Q: The target is a tail assembly chaperone from Mycobacteriales.

Target sequence: MTEKFHYTVGKKKITLPRFGNLPFGVIRKIRKLDEVEQLFTLFELVLDNDPDTLAIIDTMEQEAVQELIVAWQKDSGVTVGESEESADS

Starting minibinder sequence: NNLSYKELKFIADLFSIMVILILANAPSDEGAEDLIEEQIDKLLKDVKDPKIAIEIFENAMKAAYEILGPRVKDSLKRIRRRFYRKLRAQ

Modelled complex:
């Protein structure tokens, strides 16, 4: 069960799964693509069942999409879990 | 090395995104580090100026630490070691 990430682009709303709770298969599919293909394929994979949201992203300029991803990473609080403290010296 | 500022910024942002995506979602530290090494290879293929490549790489390391916290500290240390070894081999 995953919380969702919500973001507003102009008058439109985008909903994504949390950035830190994506299937590892996403990484395996995009890792060797060039950068533009990595970005588009990332969204296609995570929004496979949400064509309306994908259509919104398709209308965005690349800089806006990059800002979306930065917010996605930060707002989801990328749940790497509670970190162990670094060992004292 | 003849990339525009906008192209370099896009490459830098994508590299950072991939590093954080891999570290956040990989099932093991060693697997994540191997996948990030692939991203390093792409970076060094695209960005030939070592000063610029270092800036992009280190900004990604800083962002990964800020977002993912101290638990990735050892992984980032090993990733830095791989990066600089590859950079010297260029």
């Amino acid at each position: 069960m995953t919380e969702k990430f919500h973001y507003t682009v102009g008058k439109k709303k985008i909903t994504l799964p949390r950035f830190g709770n994506l299937p590892f298969g996403v990484i395996r599919k995009i890792r060797k693509l060039d950068e533009v293909e990595q970005l588009f394929t990332l969204f296609e994979l995570v929004l496979d069942n949400d064509p309306d949201t994908l259509a919104i992203i398709d209308t965005m300029e690349q800089e806006a999409v990059q800002e979306l991803i930065v917010a996605w990473q930060k707002d989801s609080g990328v749940t790497v879990g509670e970190s162990e403290e670094s060992a004292d010296s | 090395n003849n990339l525009s500022y906008k192209e370099l910024k896009f490459i830098a942002d994508l590299f950072s995104i991939m590093v954080i995506l891999i570290l956040a979602n990989a099932p093991s530290d060693e697997g994540a580090e191997d996948l990030i090494e692939e991203q390093i290879d792409k970076l060094l293929k695209d960005v030939k100026d070592p000063k610029i490549a270092i800036e992009i790489f280190e900004n990604a390391m800083k962002a990964a630490y800020e977002i993912l916290g101290p638990r990735v500290k050892d992984s980032l240390k090993r990733i830095r070691r791989r990066f600089y070894r590859k950079l010297r081999a260029q």

A: All structures and binding effects here are computational predictions, not experimental measurements.

Q: What would you expect the binder mutations I17K+K42R to do to binding, if anything?

A: Probably weaken it greatly. In the starting binder, I17 rests against target I69, and K42 hydrogen-bonds to the backbone of target L33. The mutant cannot be placed reliably on the target, so its contacts are unknown and neither mutation can be singled out. The starting design remains the template, meaning the best design so far, on which each mutant is built.

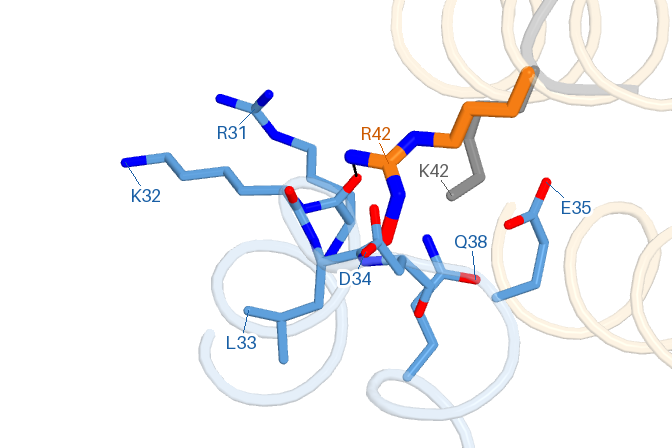
K42R is shown near target R31, K32, L33, D34, E35 and Q38, with the old side chain gray, the new one orange and target residues blue. Throughout, dashed lines are the polar contacts of just the one model drawn; the discussion ignores those that don't recur across predictions.

Q: Would I17N be a step backward for this binder?

A: No, a predicted step forward. The asparagine, in helix 1, keeps the contact with target I69 and adds hydrogen bonds to target Q66 and Q73. Its amide probably suits these glutamines, which isoleucine cannot pair with. Elsewhere, binder A24 meets target F19, while binder L14 loses target Q38. This mutant becomes the template.

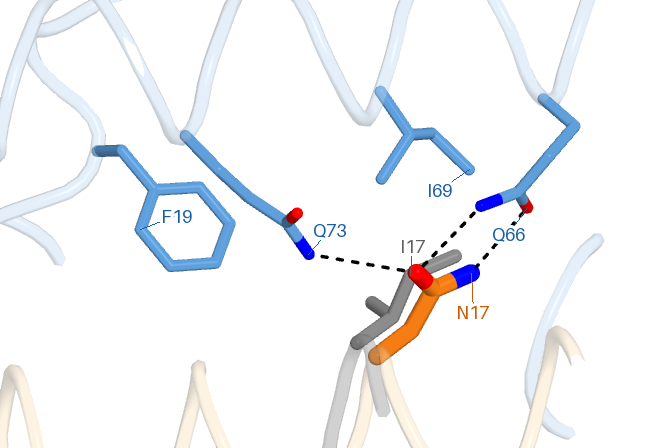
I17N is shown with target F19, Q66, I69 and Q73.

Q: Explain what D13R+K42W does to binding.

A: It severely impairs predicted binding. In the template, D13 lies against target Q66 and K42 bonds to the backbone of target L33. The mutant reverses one charge and replaces another with a bulky ring, but it yields no trustworthy bound structure to show what goes wrong.

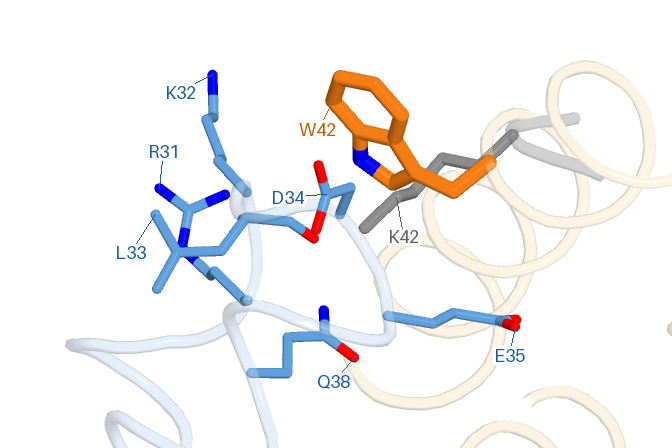
K42W appears beside target R31 through E35 and Q38.

Q: What does L21W do to binding?

A: It sharply weakens computed binding. Binder L21, in helix 1, nestles against the hydrophobic target residues F19 and I27. Tryptophan is also hydrophobic but may be too large for the space, although the modelled complex is too uncertain to confirm that.

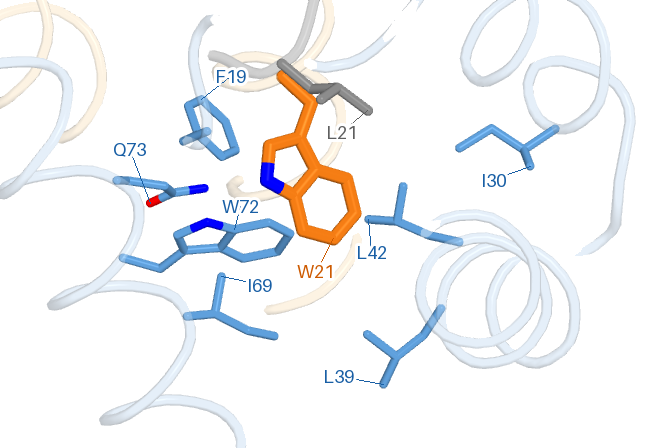
L21W is drawn among target F19, I30, L39, L42, I69, W72 and Q73.

Q: What would you expect from F10I+P70E?

A: Probably weaker binding. Binder F10 covers target E35, V36, L39 and Q62, whereas isoleucine reaches only E35 and Q62. Binder P70, in helix 4, merely grazes target E85, and glutamate there finds no lasting partner. Losing two hydrophobic contacts is a plausible cause, though replacing the proline could also matter.

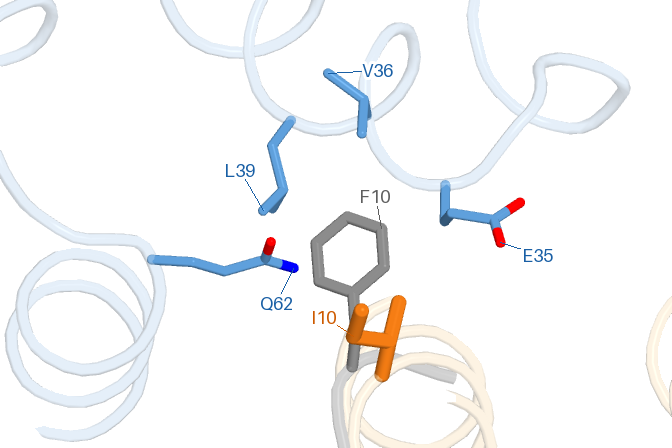
F10I is shown with target E35, V36, L39 and Q62.

Q: Would G31I+D46K be a step backward?

A: No, the predictions make it a step forward. Both positions lie in binder helix 2. Isoleucine at 31 reaches target F24, where glycine made no stable contact, and lysine at 46 turns a likely repulsion from target E35 into a salt bridge. Either could explain the gain, and both enter the template.

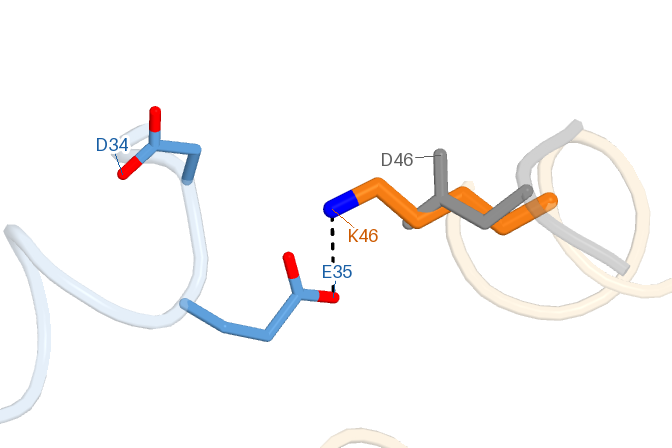
D46K appears with target D34 and E35.

Q: Explain the effect of E38D+L68I on binding.

A: It impairs modelled binding. Binder E38 forms a salt bridge with target R31 and leans on target K32, and aspartate, one carbon shorter, holds neither. Binder position 68, in helix 3, only brushes the target with either side chain. Binder I22 also loses target I27. The missing salt bridge is the likeliest cause, but it is not tested alone.

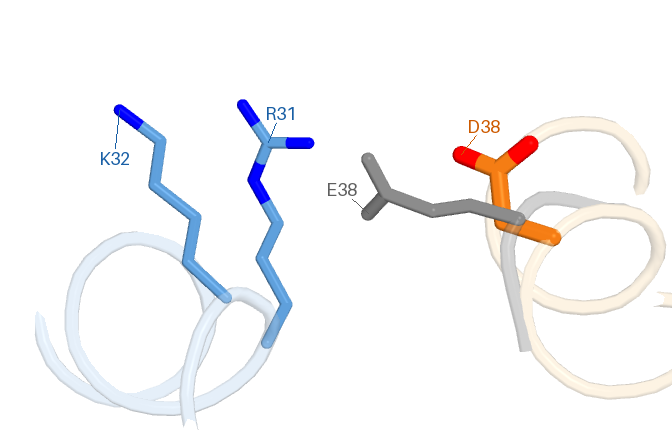
E38D is drawn beside target R31 and K32.

Q: What does D13H+I31F do to binding?

A: It weakens predicted binding. Binder position 13 still touches target Q66, and position 31 still touches target F24. Binder A24 loses target F19, but other contacts appear, including a salt bridge from binder K46 to target D34. The contacts do not readily explain the decline.

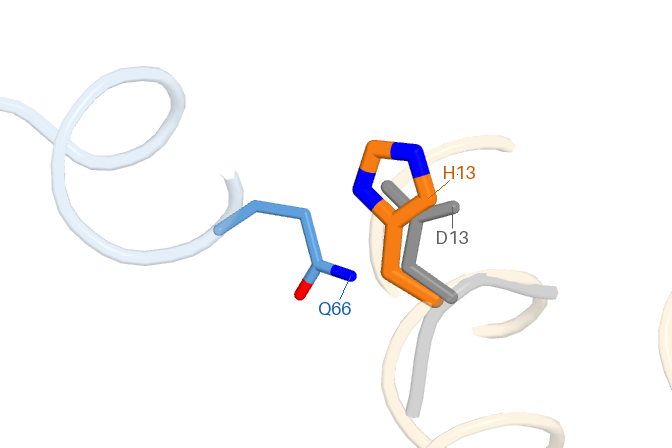
D13H is shown next to target Q66.

Q: How would you expect L14Q+K42R to affect binding, if at all?

A: It is expected to strengthen binding greatly. Binder Q14 lies against target E35 as leucine did, and a polar side chain may suit that charged neighbour better. At binder position 42, lysine bonds to the backbone of target R31 and L33, while arginine bonds to that of K32 and L33 and also rests on K32. The credit cannot be divided, and both join the template. Since arginine is acceptable here, I17K looks the likelier culprit in I17K+K42R.

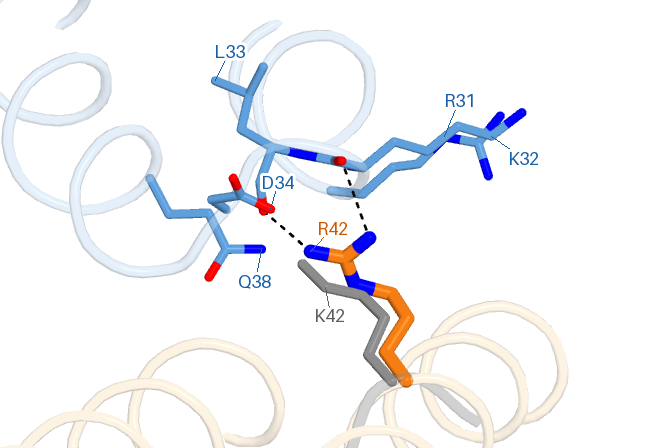
K42R appears with target R31, K32, L33, D34 and Q38.

Q: Would N17Q set this binder back?

A: Yes, computed binding worsens a great deal. Binder N17 hydrogen-bonds to target Q66 and Q73, whereas glutamine loses both bonds and simply touches target I69. The amide group is the same, so the extra carbon probably carries it out of position.

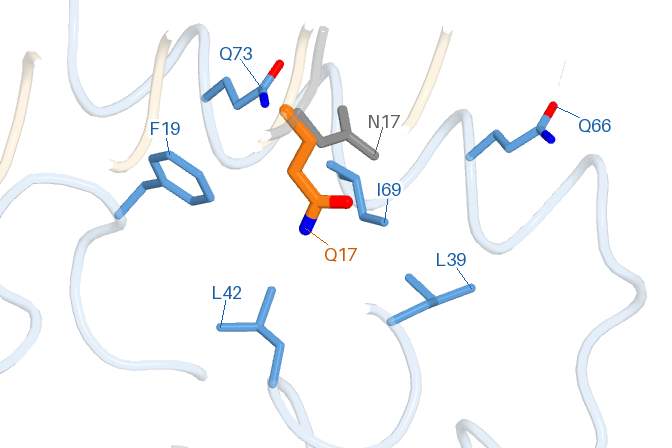
N17Q is drawn among target F19, L39, L42, Q66, I69 and Q73.

Q: Explain what A26E does to binding.

A: It is predicted to impair it. Binder A26 sits in the loop after helix 1 and only skims target F24 and I27. Glutamate gains no steady partner, and binder P27, I31 and L35 all lose target F24. A larger, charged residue seems to unsettle the packing around that ring.

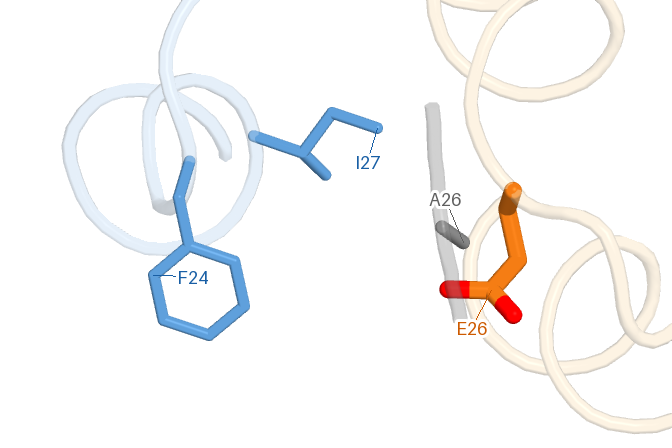
A26E is shown with target F24 and I27.

Q: What does I22V+R42M do to binding?

A: Nothing notable; predicted binding holds steady. Binder V22 keeps the isoleucine's contact with target I27. Binder M42 still lies on target K32 but gives up the arginine's backbone hydrogen bonds. Two new links may compensate: a salt bridge from binder E38 to target K32 and a hydrogen bond from binder Q39 to target Q38. The template stays as it is.

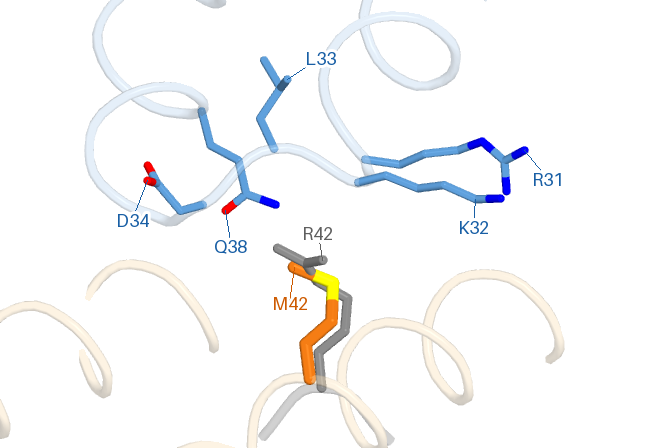
R42M appears beside target R31 through D34 and Q38.

Q: What would you expect I22M+L35R to do?

A: Probably weaken binding. Methionine at binder position 22 preserves the contact with target I27. Binder L35 touches target F24 and R31, but arginine loses F24 and brings its positive charge close to R31. Binder E38 also slips off target K32. Repulsion and lost packing at 35 are a reasonable explanation, though I22M may contribute.

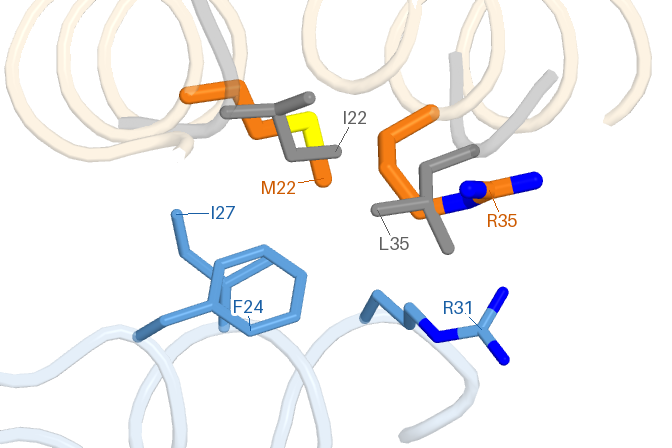
L35R and I22M are drawn with target F24, I27 and R31.

Q: Would D13Q be a step backward?

A: No, in the predictions it is more like standing still. Glutamine rests on target Q66 just as aspartate does. A salt bridge appears between binder K9 and target E63 without any clear benefit, and the template keeps D13.

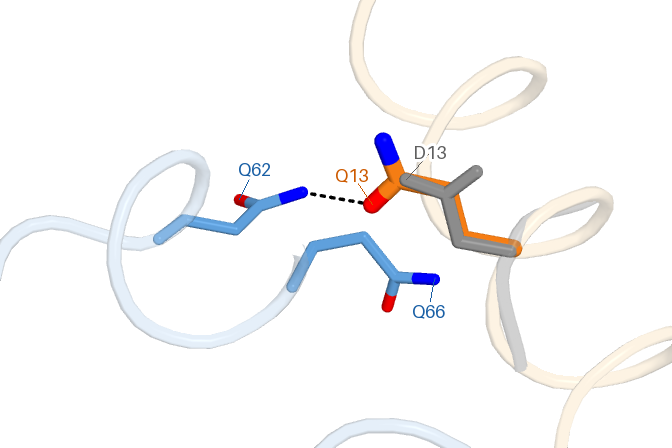
D13Q is shown with target Q62 and Q66.

Q: Explain how E66D affects binding.

A: It leaves computed binding essentially unchanged. Binder position 66, in helix 3, has no persistent target contact with either acid, so shortening it presumably costs little. The mutation is not carried forward.

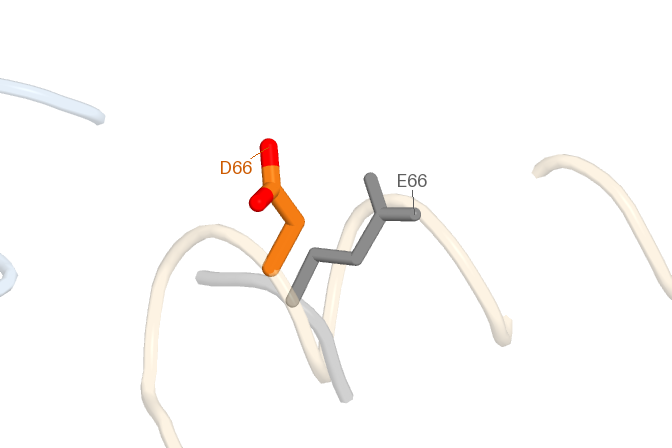
E66D is shown with no target residue near enough to draw.

Q: What does N17I do to binding?

A: It weakens modelled binding. Restoring the starting isoleucine trades the hydrogen bonds to target Q66 and Q73 for contact with target I69. Binder A24 loses target F19, and a new hydrogen bond from binder Q14 to target Q38 apparently cannot make up the difference. Asparagine is thus preferred in two different backgrounds.

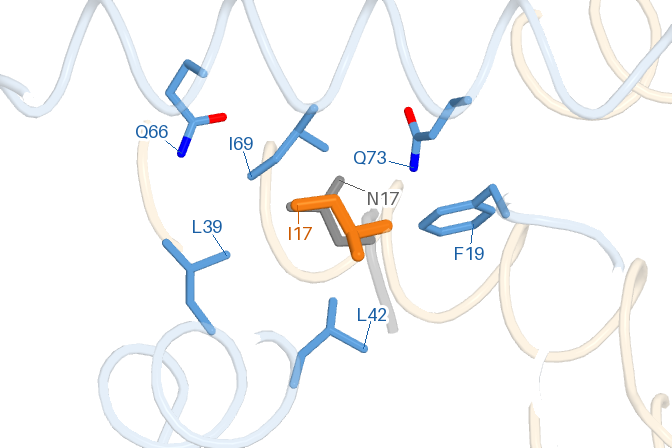
N17I appears among target F19, L39, L42, Q66, I69 and Q73.

Q: What effect would you expect from N25Y+A26W, if any?

A: Probably much weaker binding. Binder N25, at the end of helix 1, hydrogen-bonds to the backbone of target F19 and L22. Tyrosine loses those bonds and lies against target P23, F24 and I27. Binder W26 presses on target F24 and I27, which alanine hardly reached, while binder P27, I31 and L35 all lose F24. Together the large rings appear to remove an anchor and displace existing packing.

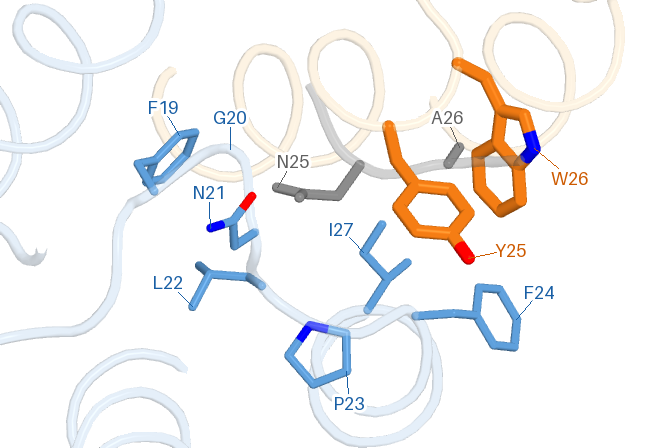
N25Y and A26W are drawn with target F19 through F24 and I27.

Q: Would R42Q be a setback?

A: No, predicted binding stays about level. Glutamine gives up the arginine's bonds to the backbone of target K32 and L33 but makes one to that of target R31. A positive charge therefore seems unnecessary here, hinting that L14Q mattered in the earlier paired gain. The template keeps R42.

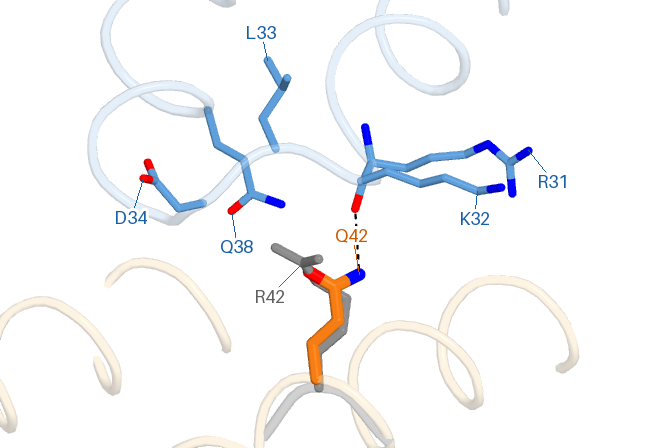
R42Q is shown beside target R31 through D34 and Q38.

Q: Explain what I20D does to binding.

A: It impairs computed binding. Binder I20 touches target F19 and Q73, and aspartate keeps both contacts while adding a hydrogen bond to Q73. The cost of partly burying a charge beside an aromatic ring probably outweighs that bond. The template keeps I20.

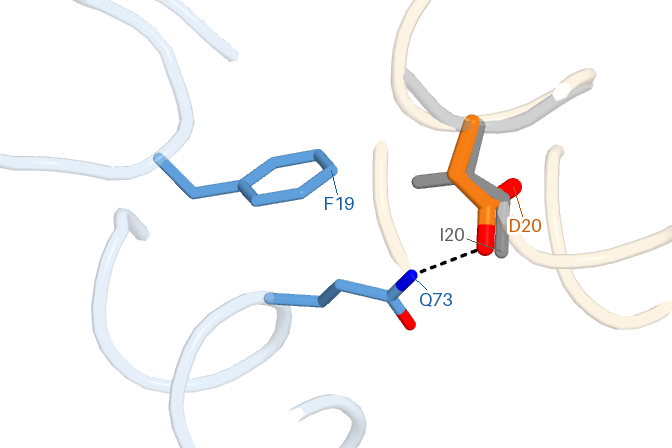
I20D appears with target F19 and Q73.

Q: Which design comes out best overall?

A: The template carrying L14Q+I17N+G31I+K42R+D46K. It is predicted to bind far better than the starting design, and its interface is modelled with confidence.

Its sequence: NNLSYKELKFIADQFSNMVILILANAPSDEIAEDLIEEQIDRLLKKVKDPKIAIEIFENAMKAAYEILGPRVKDSLKRIRRRFYRKLRAQ

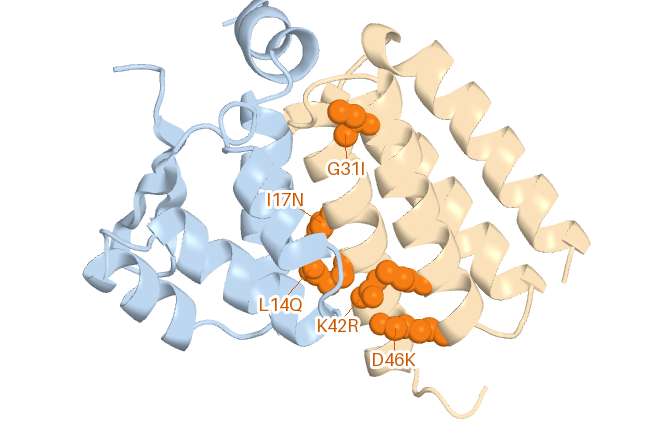
The whole final complex is shown with the target pale blue, the binder pale orange and side chains that differ from the start as orange spheres.

Q: What does this target want from a binder?

A: The predictions favor hydrophobic packing held in place by well-fitted polar side chains. On binder helix 1, that means asparagine at 17 for target Q66 and Q73, and asparagine at 25 for the backbone of target F19 and L22. Binder I20, L21 and I22 cover target F19 and I27, while binder F10 reaches target V36 and L39. Binder P27, I31 and L35 gather around target F24, apparently helped by a small residue at binder position 26.

Along helix 2, they favor complementary charges, with binder E38 facing target R31 and binder K46 facing target E35. Binder Q14 and R42 are favored as a pair, although position 42 also accepts glutamine.

They disfavor glutamine or isoleucine at binder position 17, tryptophan at 21, and acids at 20 or 26. With less certainty, because the mutations come in pairs, they also argue against lysine at 17, large rings at 25 and 26, a positive charge at 35, and shorter side chains at 10 or 38.